# Mutating a nanobody against a DUF6794 protein

The starting design is a 125-residue nanobody that sits on a mostly helical face of its target, a DUF6794 domain-containing protein from Prevotellaceae. All structures and binding effects here come from computer prediction, not from laboratory measurement.

Target sequence: MARCPKTAAEAFKRLDKRLSEGEKKAIRDAEDMVEFHFSLGLWIRNYWIHTGERENLESLLKDVGEPEFLIGDMASSAILDAYQKHLKE

Starting design: QVQLVESGGGSVQAGGSLRLSCAASGSTDSVDLFGWFRQAPGKEREGVAALDRRDGSTYYANSVKGRFTVSLDNAKNTVYLQMNSLKPEDTALYYCAAIDGSEPSVTFKELAKYWGQGTQVTVSA

Modelled complex:
Amino acid sequence: MARCPKTAAEAFKRLDKRLSEGEKKAIRDAEDMVEFHFSLGLWIRNYWIHTGERENLESLLKDVGEPEFLIGDMASSAILDAYQKHLKE
Amino acid sequence: QVQLVESGGGSVQAGGSLRLSCAASGSTDSVDLFGWFRQAPGKEREGVAALDRRDGSTYYANSVKGRFTVSLDNAKNTVYLQMNSLKPEDTALYYCAAIDGSEPSVTFKELAKYWGQGTQVTVSA
Repeated sequence: MARCPKTAAEAFKRLDKRLSEGEKKAIRDAEDMVEFHFSLGLWIRNYWIHTGERENLESLLKDVGEPEFLIGDMASSAILDAYQKHLKE
Repeated sequence: QVQLVESGGGSVQAGGSLRLSCAASGSTDSVDLFGWFRQAPGKEREGVAALDRRDGSTYYANSVKGRFTVSLDNAKNTVYLQMNSLKPEDTALYYCAAIDGSEPSVTFKELAKYWGQGTQVTVSA
């Protein structure tokens, strides 16, 4: 079972490795992120957020720019939005 | 095997409300997420709302935020979509889907293993 990454750089490296170029393009170009909550966001919640690794998750959320963020649905949304920004850079 | 049966569709005037139901039966323990999708004539099927069973999180398309609410009755294995302030643009065939979250993918059609037959919602001006 994958541990929750502690930093944005680690999280994005894992996502870059797991996703195809076509999948990354779909995320980069999307105007509405809701469909990714059904898909990649669900995977992030299952394996990163619901793991019970609270200290790692808090570190990751702070690193993606969410200073007081603790709610599960907001966590995966924040990570997905940050990843989209990463793909656009 | 999971079976999904939608109900509650119909015709309403703009500004009205409808409540859709999706009864899930079979081997539902493997389902991580229930989703509502819709398809208007001549358009691609689009995600409308989703509910994550594990933590109760909900997600909405921007076009329905504040108007639609998805909820789950665990005892009945039934997912609801409460649709308020309906607009003609909401006219579509509405589908319930059950999604297994074991694979990381951005292609939701491939993740949705089980689909209902759809229920028609028609909103007249």

Residues are numbered sequentially along each chain, without an antibody numbering scheme. The binder's L33, F37 and A50 gather around target F38. Of its three binding loops, CDR1 reaches target L42 and N46, CDR2 meets the polar R45, H50 and D73, and CDR3 lies across a patch that includes E23, F36, S39 and W43. This design is the first running best.

## D32I/D52Y

Problem: In CDR1, D32 touches target L42 and hydrogen-bonds to N46; in CDR2, D52 forms a salt bridge with target R45. Will the target be bound less tightly after D32I/D52Y?

Solution: Yes, less tightly, according to the prediction. No reliable pose emerges. Losing both polar pairings is a plausible cause, though neither mutation is tested alone.

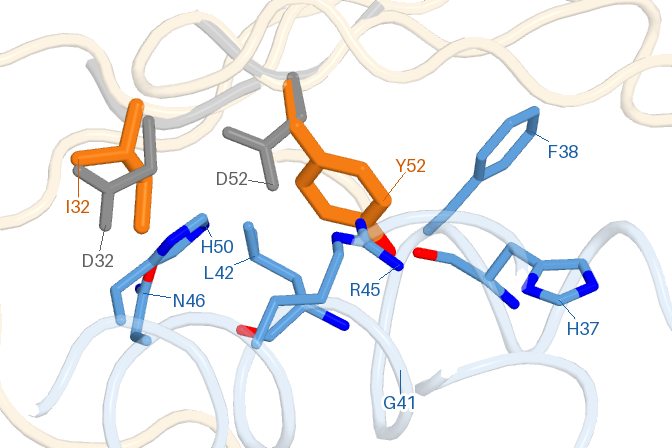
D32I/D52Y is overlaid on the earlier pose near target L42, R45 and N46, with old side chains gray, new ones orange and target residues blue. Here and below, any dashes link polar atoms that lie close in one sampled model; the text follows the consensus of the predictions, so the two can differ.

## D32F/V106D

Problem: Binder D32 contacts target L42 and N46, while V106 in CDR3 rests against target E23, I27 and F36. Compared with the running best, does D32F/V106D improve binding?

Solution: No, predicted binding declines, and the candidate cannot be placed with confidence. Phenylalanine cannot make aspartate's hydrogen bond, and D106 may be repelled by target E23.

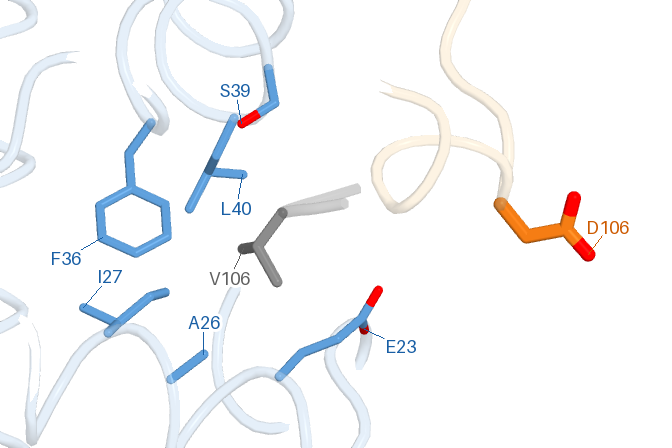
V106D is overlaid on the earlier pose near target E23, I27 and F36.

## A50S

Problem: A50 in CDR2 lies against target F38. Is A50S bad news for binding?

Solution: Yes, the prediction is bad news, and the pose becomes uncertain. A polar hydroxyl probably suits the aromatic ring less well than alanine's methyl group.

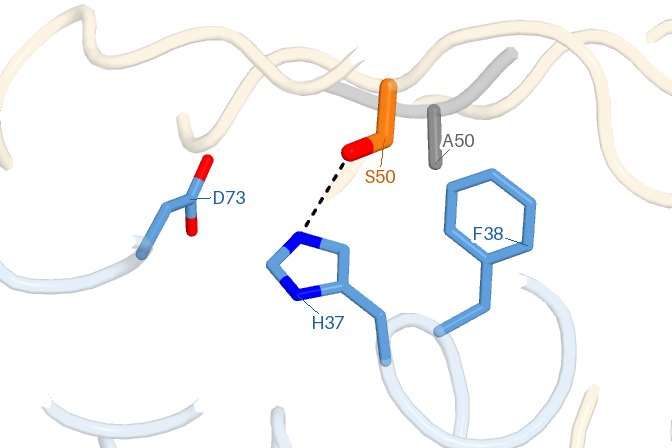
A50S appears with target H37, F38 and D73.

## D55N/L111I

Problem: D55 in CDR2 hydrogen-bonds to target H50, and L111 in CDR3 touches target S39. Pick the word for binding after D55N/L111I: stronger or weaker?

Solution: Weaker, as modelled. Without a dependable pose, either the lost charge or the altered side-chain branching could be responsible.

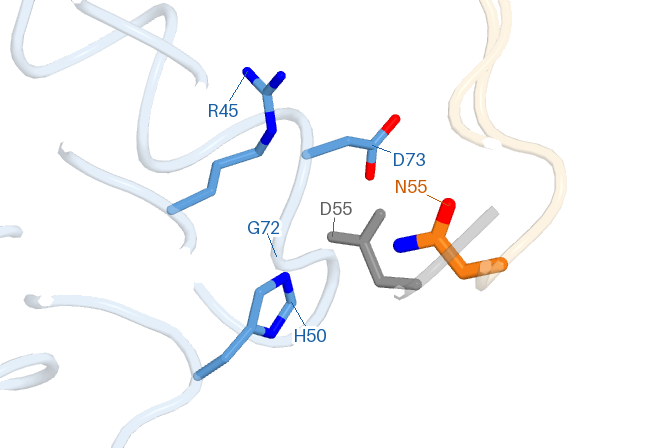
D55N is shown near target R45, H50 and D73.

## D55E

Problem: Binder D55 both touches and hydrogen-bonds to target H50. True or false: D55E makes a weaker binder.

Solution: False; predicted binding barely shifts, and the starting design stays. E55 keeps the H50 bond and reaches target G72 and the backbone of D73. These gains may be offset by its closeness to D73's negative charge and by lost hydrogen bonds from binder D32 and S57.

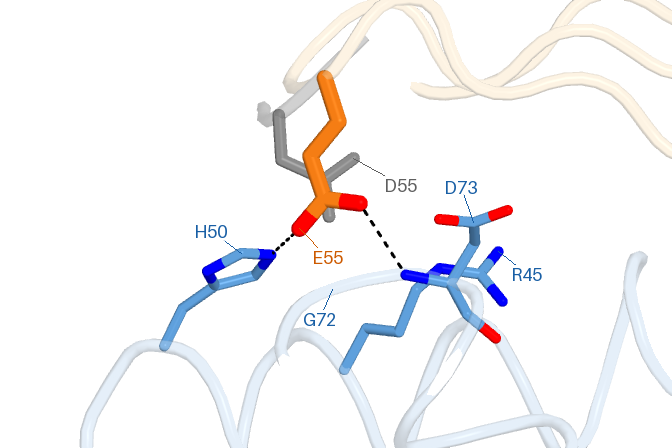
D55E is shown with target H50, G72 and D73.

## V106P

Problem: V106 in CDR3 nestles against target E23, I27 and F36. Is the V106P candidate predicted to be the better binder?

Solution: Yes, predicted better, and it becomes the running best. Proline keeps the same partners. Elsewhere, binder I99 gains contact with target F38 and binder D52 with target R45, while binder S57 and F108 lose contacts. Proline's ring may hold the loop in a favorable shape.

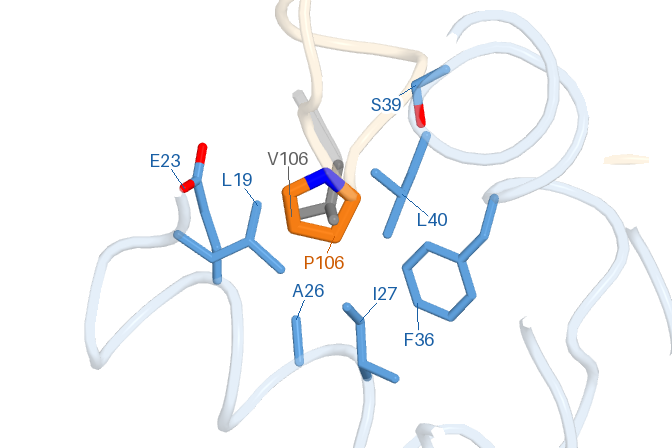
V106P appears beside target E23, I27 and F36.

## K109H

Problem: K109 in CDR3 has no consistent contact with the target. Will the target be bound less tightly after K109H?

Solution: Yes, less tightly in the prediction, with no trustworthy pose. The contacts do not explain this result.

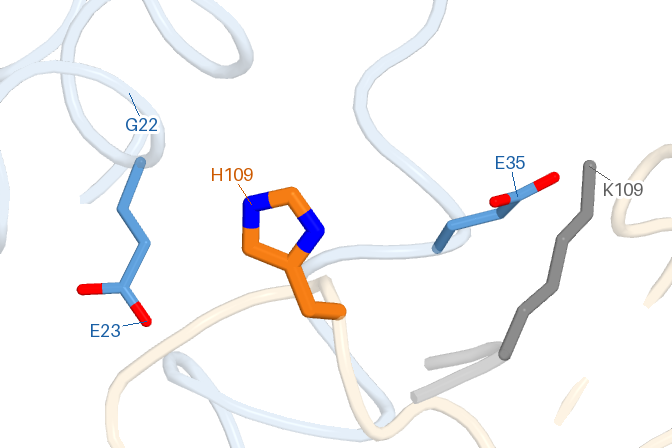
K109H is overlaid on the earlier pose near target G22, E23 and E35.

## I99A

Problem: I99 in CDR3 leans on target F38. Does I99A improve binding over the running best?

Solution: No, computed binding declines sharply, and the binder's placement is uncertain. Alanine is probably too short to supply isoleucine's hydrophobic contact with the ring.

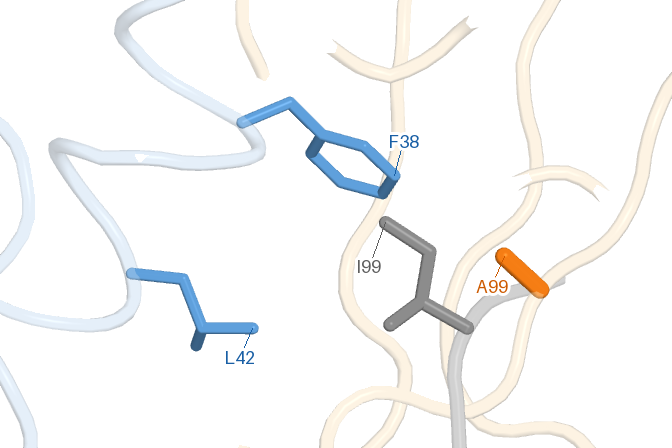
I99A is shown with target F38 and L42.

## L33G

Problem: L33 in CDR1 contacts target F38 and L42. Is L33G bad news for binding?

Solution: No, the prediction is good news, and G33 is carried forward. Glycine only grazes those residues, and binder G47, P104 and S105 lose contacts. Such losses do not explain a gain; perhaps removing the side chain relieves crowding or frees the backbone.

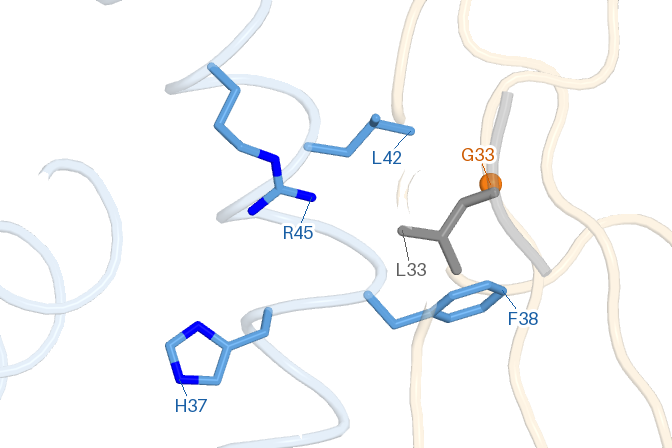
L33G appears near target F38 and L42.

## F108P

Problem: F108 in CDR3 only brushes target E23. Which word fits binding after F108P: stronger or weaker?

Solution: Stronger, by prediction, so P108 joins the running best. It too only brushes E23. With contacts unchanged, a benefit from the loop's shape or stiffness is only a guess.

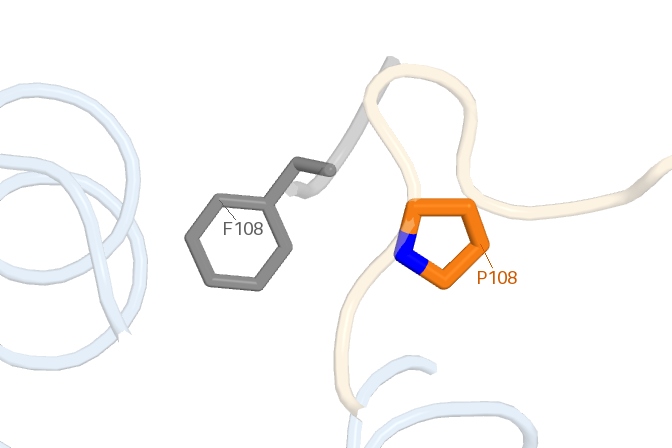
F108P is shown with the old binder overlaid on the new pose and no target residue close enough to draw.

## A112I

Problem: A112 in CDR3 touches target F38. True or false: A112I weakens binding.

Solution: True, modelled binding weakens. I112 reaches target S39 as well as F38, and binder P108 and L111 gain contacts. However, binder A97 loses contact with target F38, and binder D55 no longer rests against target H50. The added bulk may shift the fit.

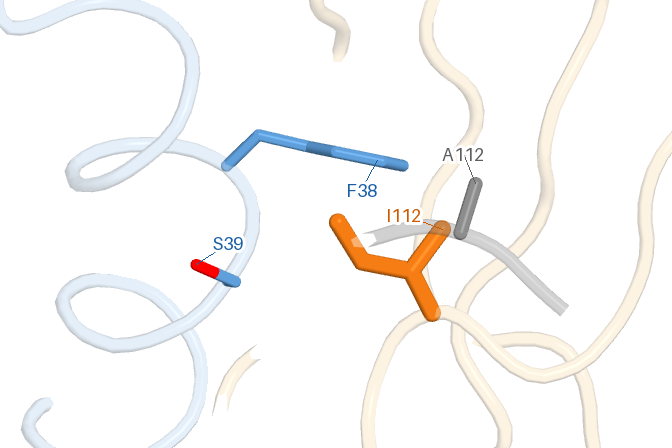
A112I appears with target F38 and S39.

## T107S/A112I

Problem: In CDR3, T107 scarcely reaches target E23, and A112 touches target F38. Is T107S/A112I predicted to be the better binder?

Solution: Yes, predicted better, and both mutations are kept. S107 hydrogen-bonds to E23, and I112 contacts F38 and S39. Binder P106 gains target L15 and L19, while binder D55 lets go of target H50. Since A112I alone fares worse, serine makes the difference in this pairing, perhaps through its new hydrogen bond. Whether it needs I112 is untested.

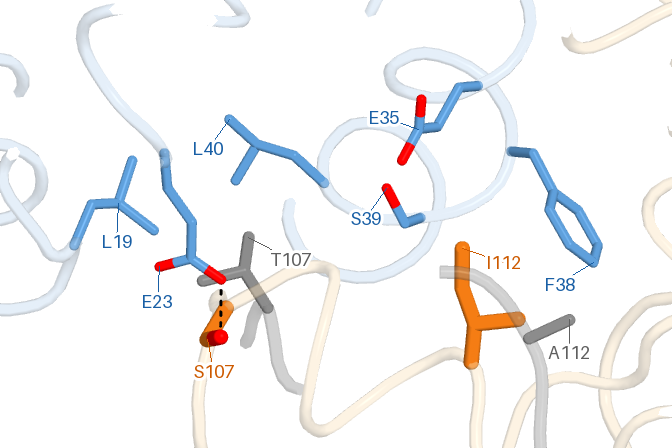
T107S/A112I is shown with target L19, E23, F38 and S39.

## P106W/I112V

Problem: In CDR3, P106 now sits among target L15, R18, L19 and W43, and I112 meets target F38 and S39. Will the target be bound less tightly after P106W/I112V?

Solution: Yes, far less tightly, as computed. W106 touches target E23 instead, V112 has no lasting contact, and binder D32 and I99 lose contacts. Tryptophan may be too large for proline's niche and valine too short for its site, but their effects cannot be separated.

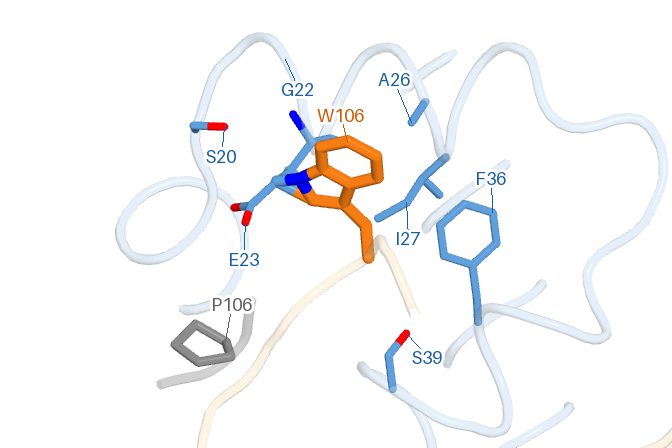
P106W is shown near target E23, I27 and F36, with the old binder overlaid on the new pose.

## D32R/I99L

Problem: D32 in CDR1 touches target L42 and hydrogen-bonds to N46; I99 in CDR3 spans target F38, S39 and L42. Compared with the running best, does D32R/I99L improve binding?

Solution: No, predicted binding falls steeply. R32 loses the N46 bond, L99 loses S39, and binder P104 loses its backbone bonds to target R18 and W43. Charge reversal, different branching or both may unsettle the loops.

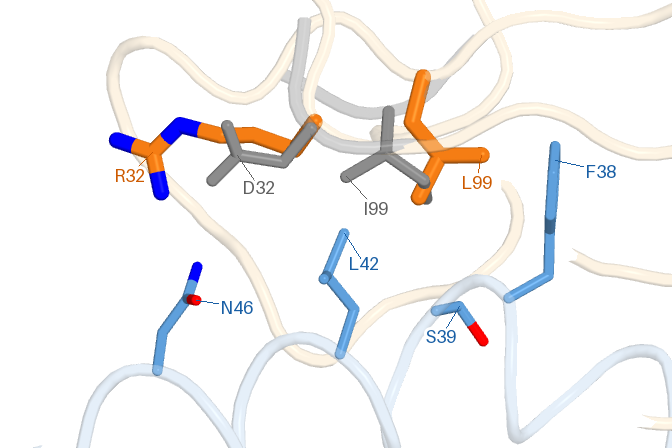
D32R/I99L appears with target F38, S39, L42 and N46.

## P106V

Problem: P106 in CDR3 contacts target L15, R18, L19 and W43. Is P106V, a return to the starting residue, bad news for binding?

Solution: Yes, very bad news in the prediction. Valine keeps those partners except L15, and binder K109 loses its backbone bond to target E23. As with V106P, proline comes out ahead, which again suggests that it shapes the loop.

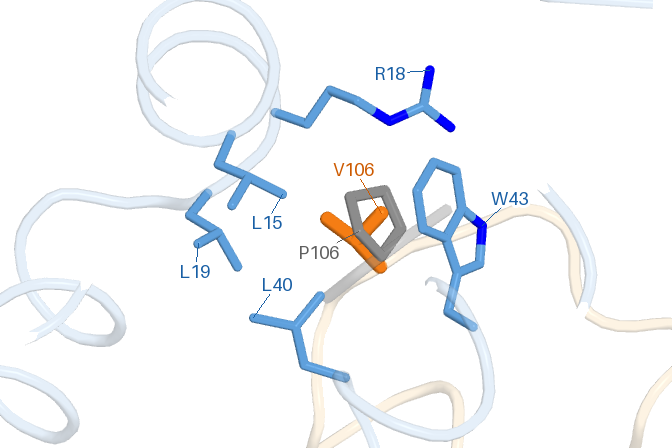
P106V is shown among target L15, R18, L19 and W43.

## S107D

Problem: S107 in CDR3 hydrogen-bonds to target E23. Pick the word for binding after S107D: stronger or weaker?

Solution: Much weaker, as modelled. D107 puts a negative charge against E23, and binder P106 and K109 lose contacts. Trading a hydrogen-bond donor for a repelling carboxylate is the likely cause.

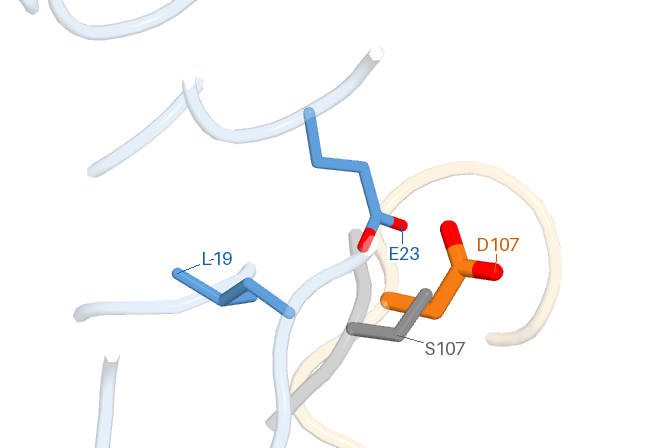
S107D appears beside target L19 and E23.

## R54K

Problem: R54 in CDR2 hydrogen-bonds to target N46. True or false: R54K makes a weaker binder.

Solution: False; expected binding hardly moves, and R54 stays. Lysine also bonds to N46, which suggests that either long, positively charged donor can serve.

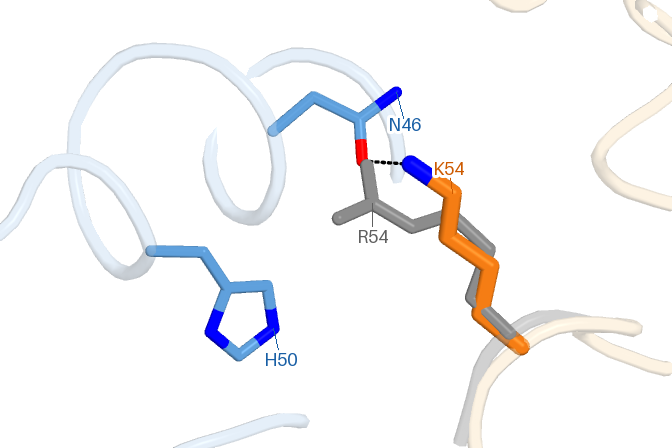
R54K is shown with target N46 and H50.

## The final design and what the target wants

The best design overall carries L33G/V106P/T107S/F108P/A112I. It has a confidently modelled interface and is predicted to bind far better than the start.

Final sequence: QVQLVESGGGSVQAGGSLRLSCAASGSTDSVDGFGWFRQAPGKEREGVAALDRRDGSTYYANSVKGRFTVSLDNAKNTVYLQMNSLKPEDTALYYCAAIDGSEPSPSPKELIKYWGQGTQVTVSA

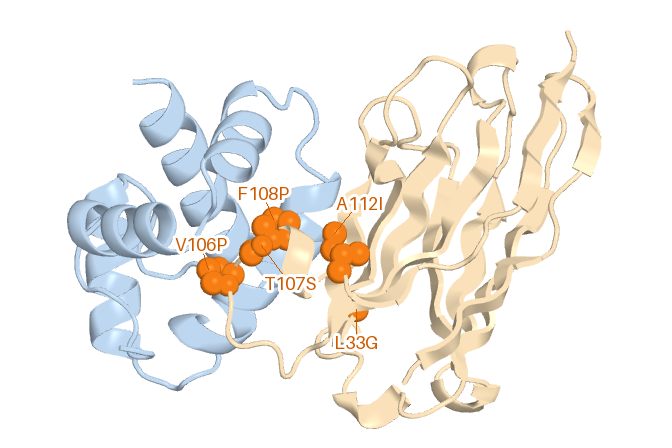
The final complex shows the target in pale blue and the binder in pale orange, with side chains that differ from the start as orange spheres.

Around target F38, the predictions favor closely fitted nonpolar side chains: binder F37, A50, I99 and I112, the last succeeding only alongside S107. More contact is not always better, since glycine is preferred to leucine at binder position 33.

In CDR3, they favor proline at 106 against target L15, R18, L19 and W43, another proline at 108, and between them a small hydrogen-bond donor, S107, facing target E23. The favored design also retains its polar pairings: binder D32 and R54 with target N46, and binder D52, D55 and Y59 with target R45. The charge-preserving D55E and R54K are about neutral where tried.

The predictions argue against an acid at binder position 107, a hydroxyl at 50, shortening I99, giving up P106 or placing histidine at 109. Replacing binder D32 or D52 also looks risky, although that evidence comes only from paired mutations.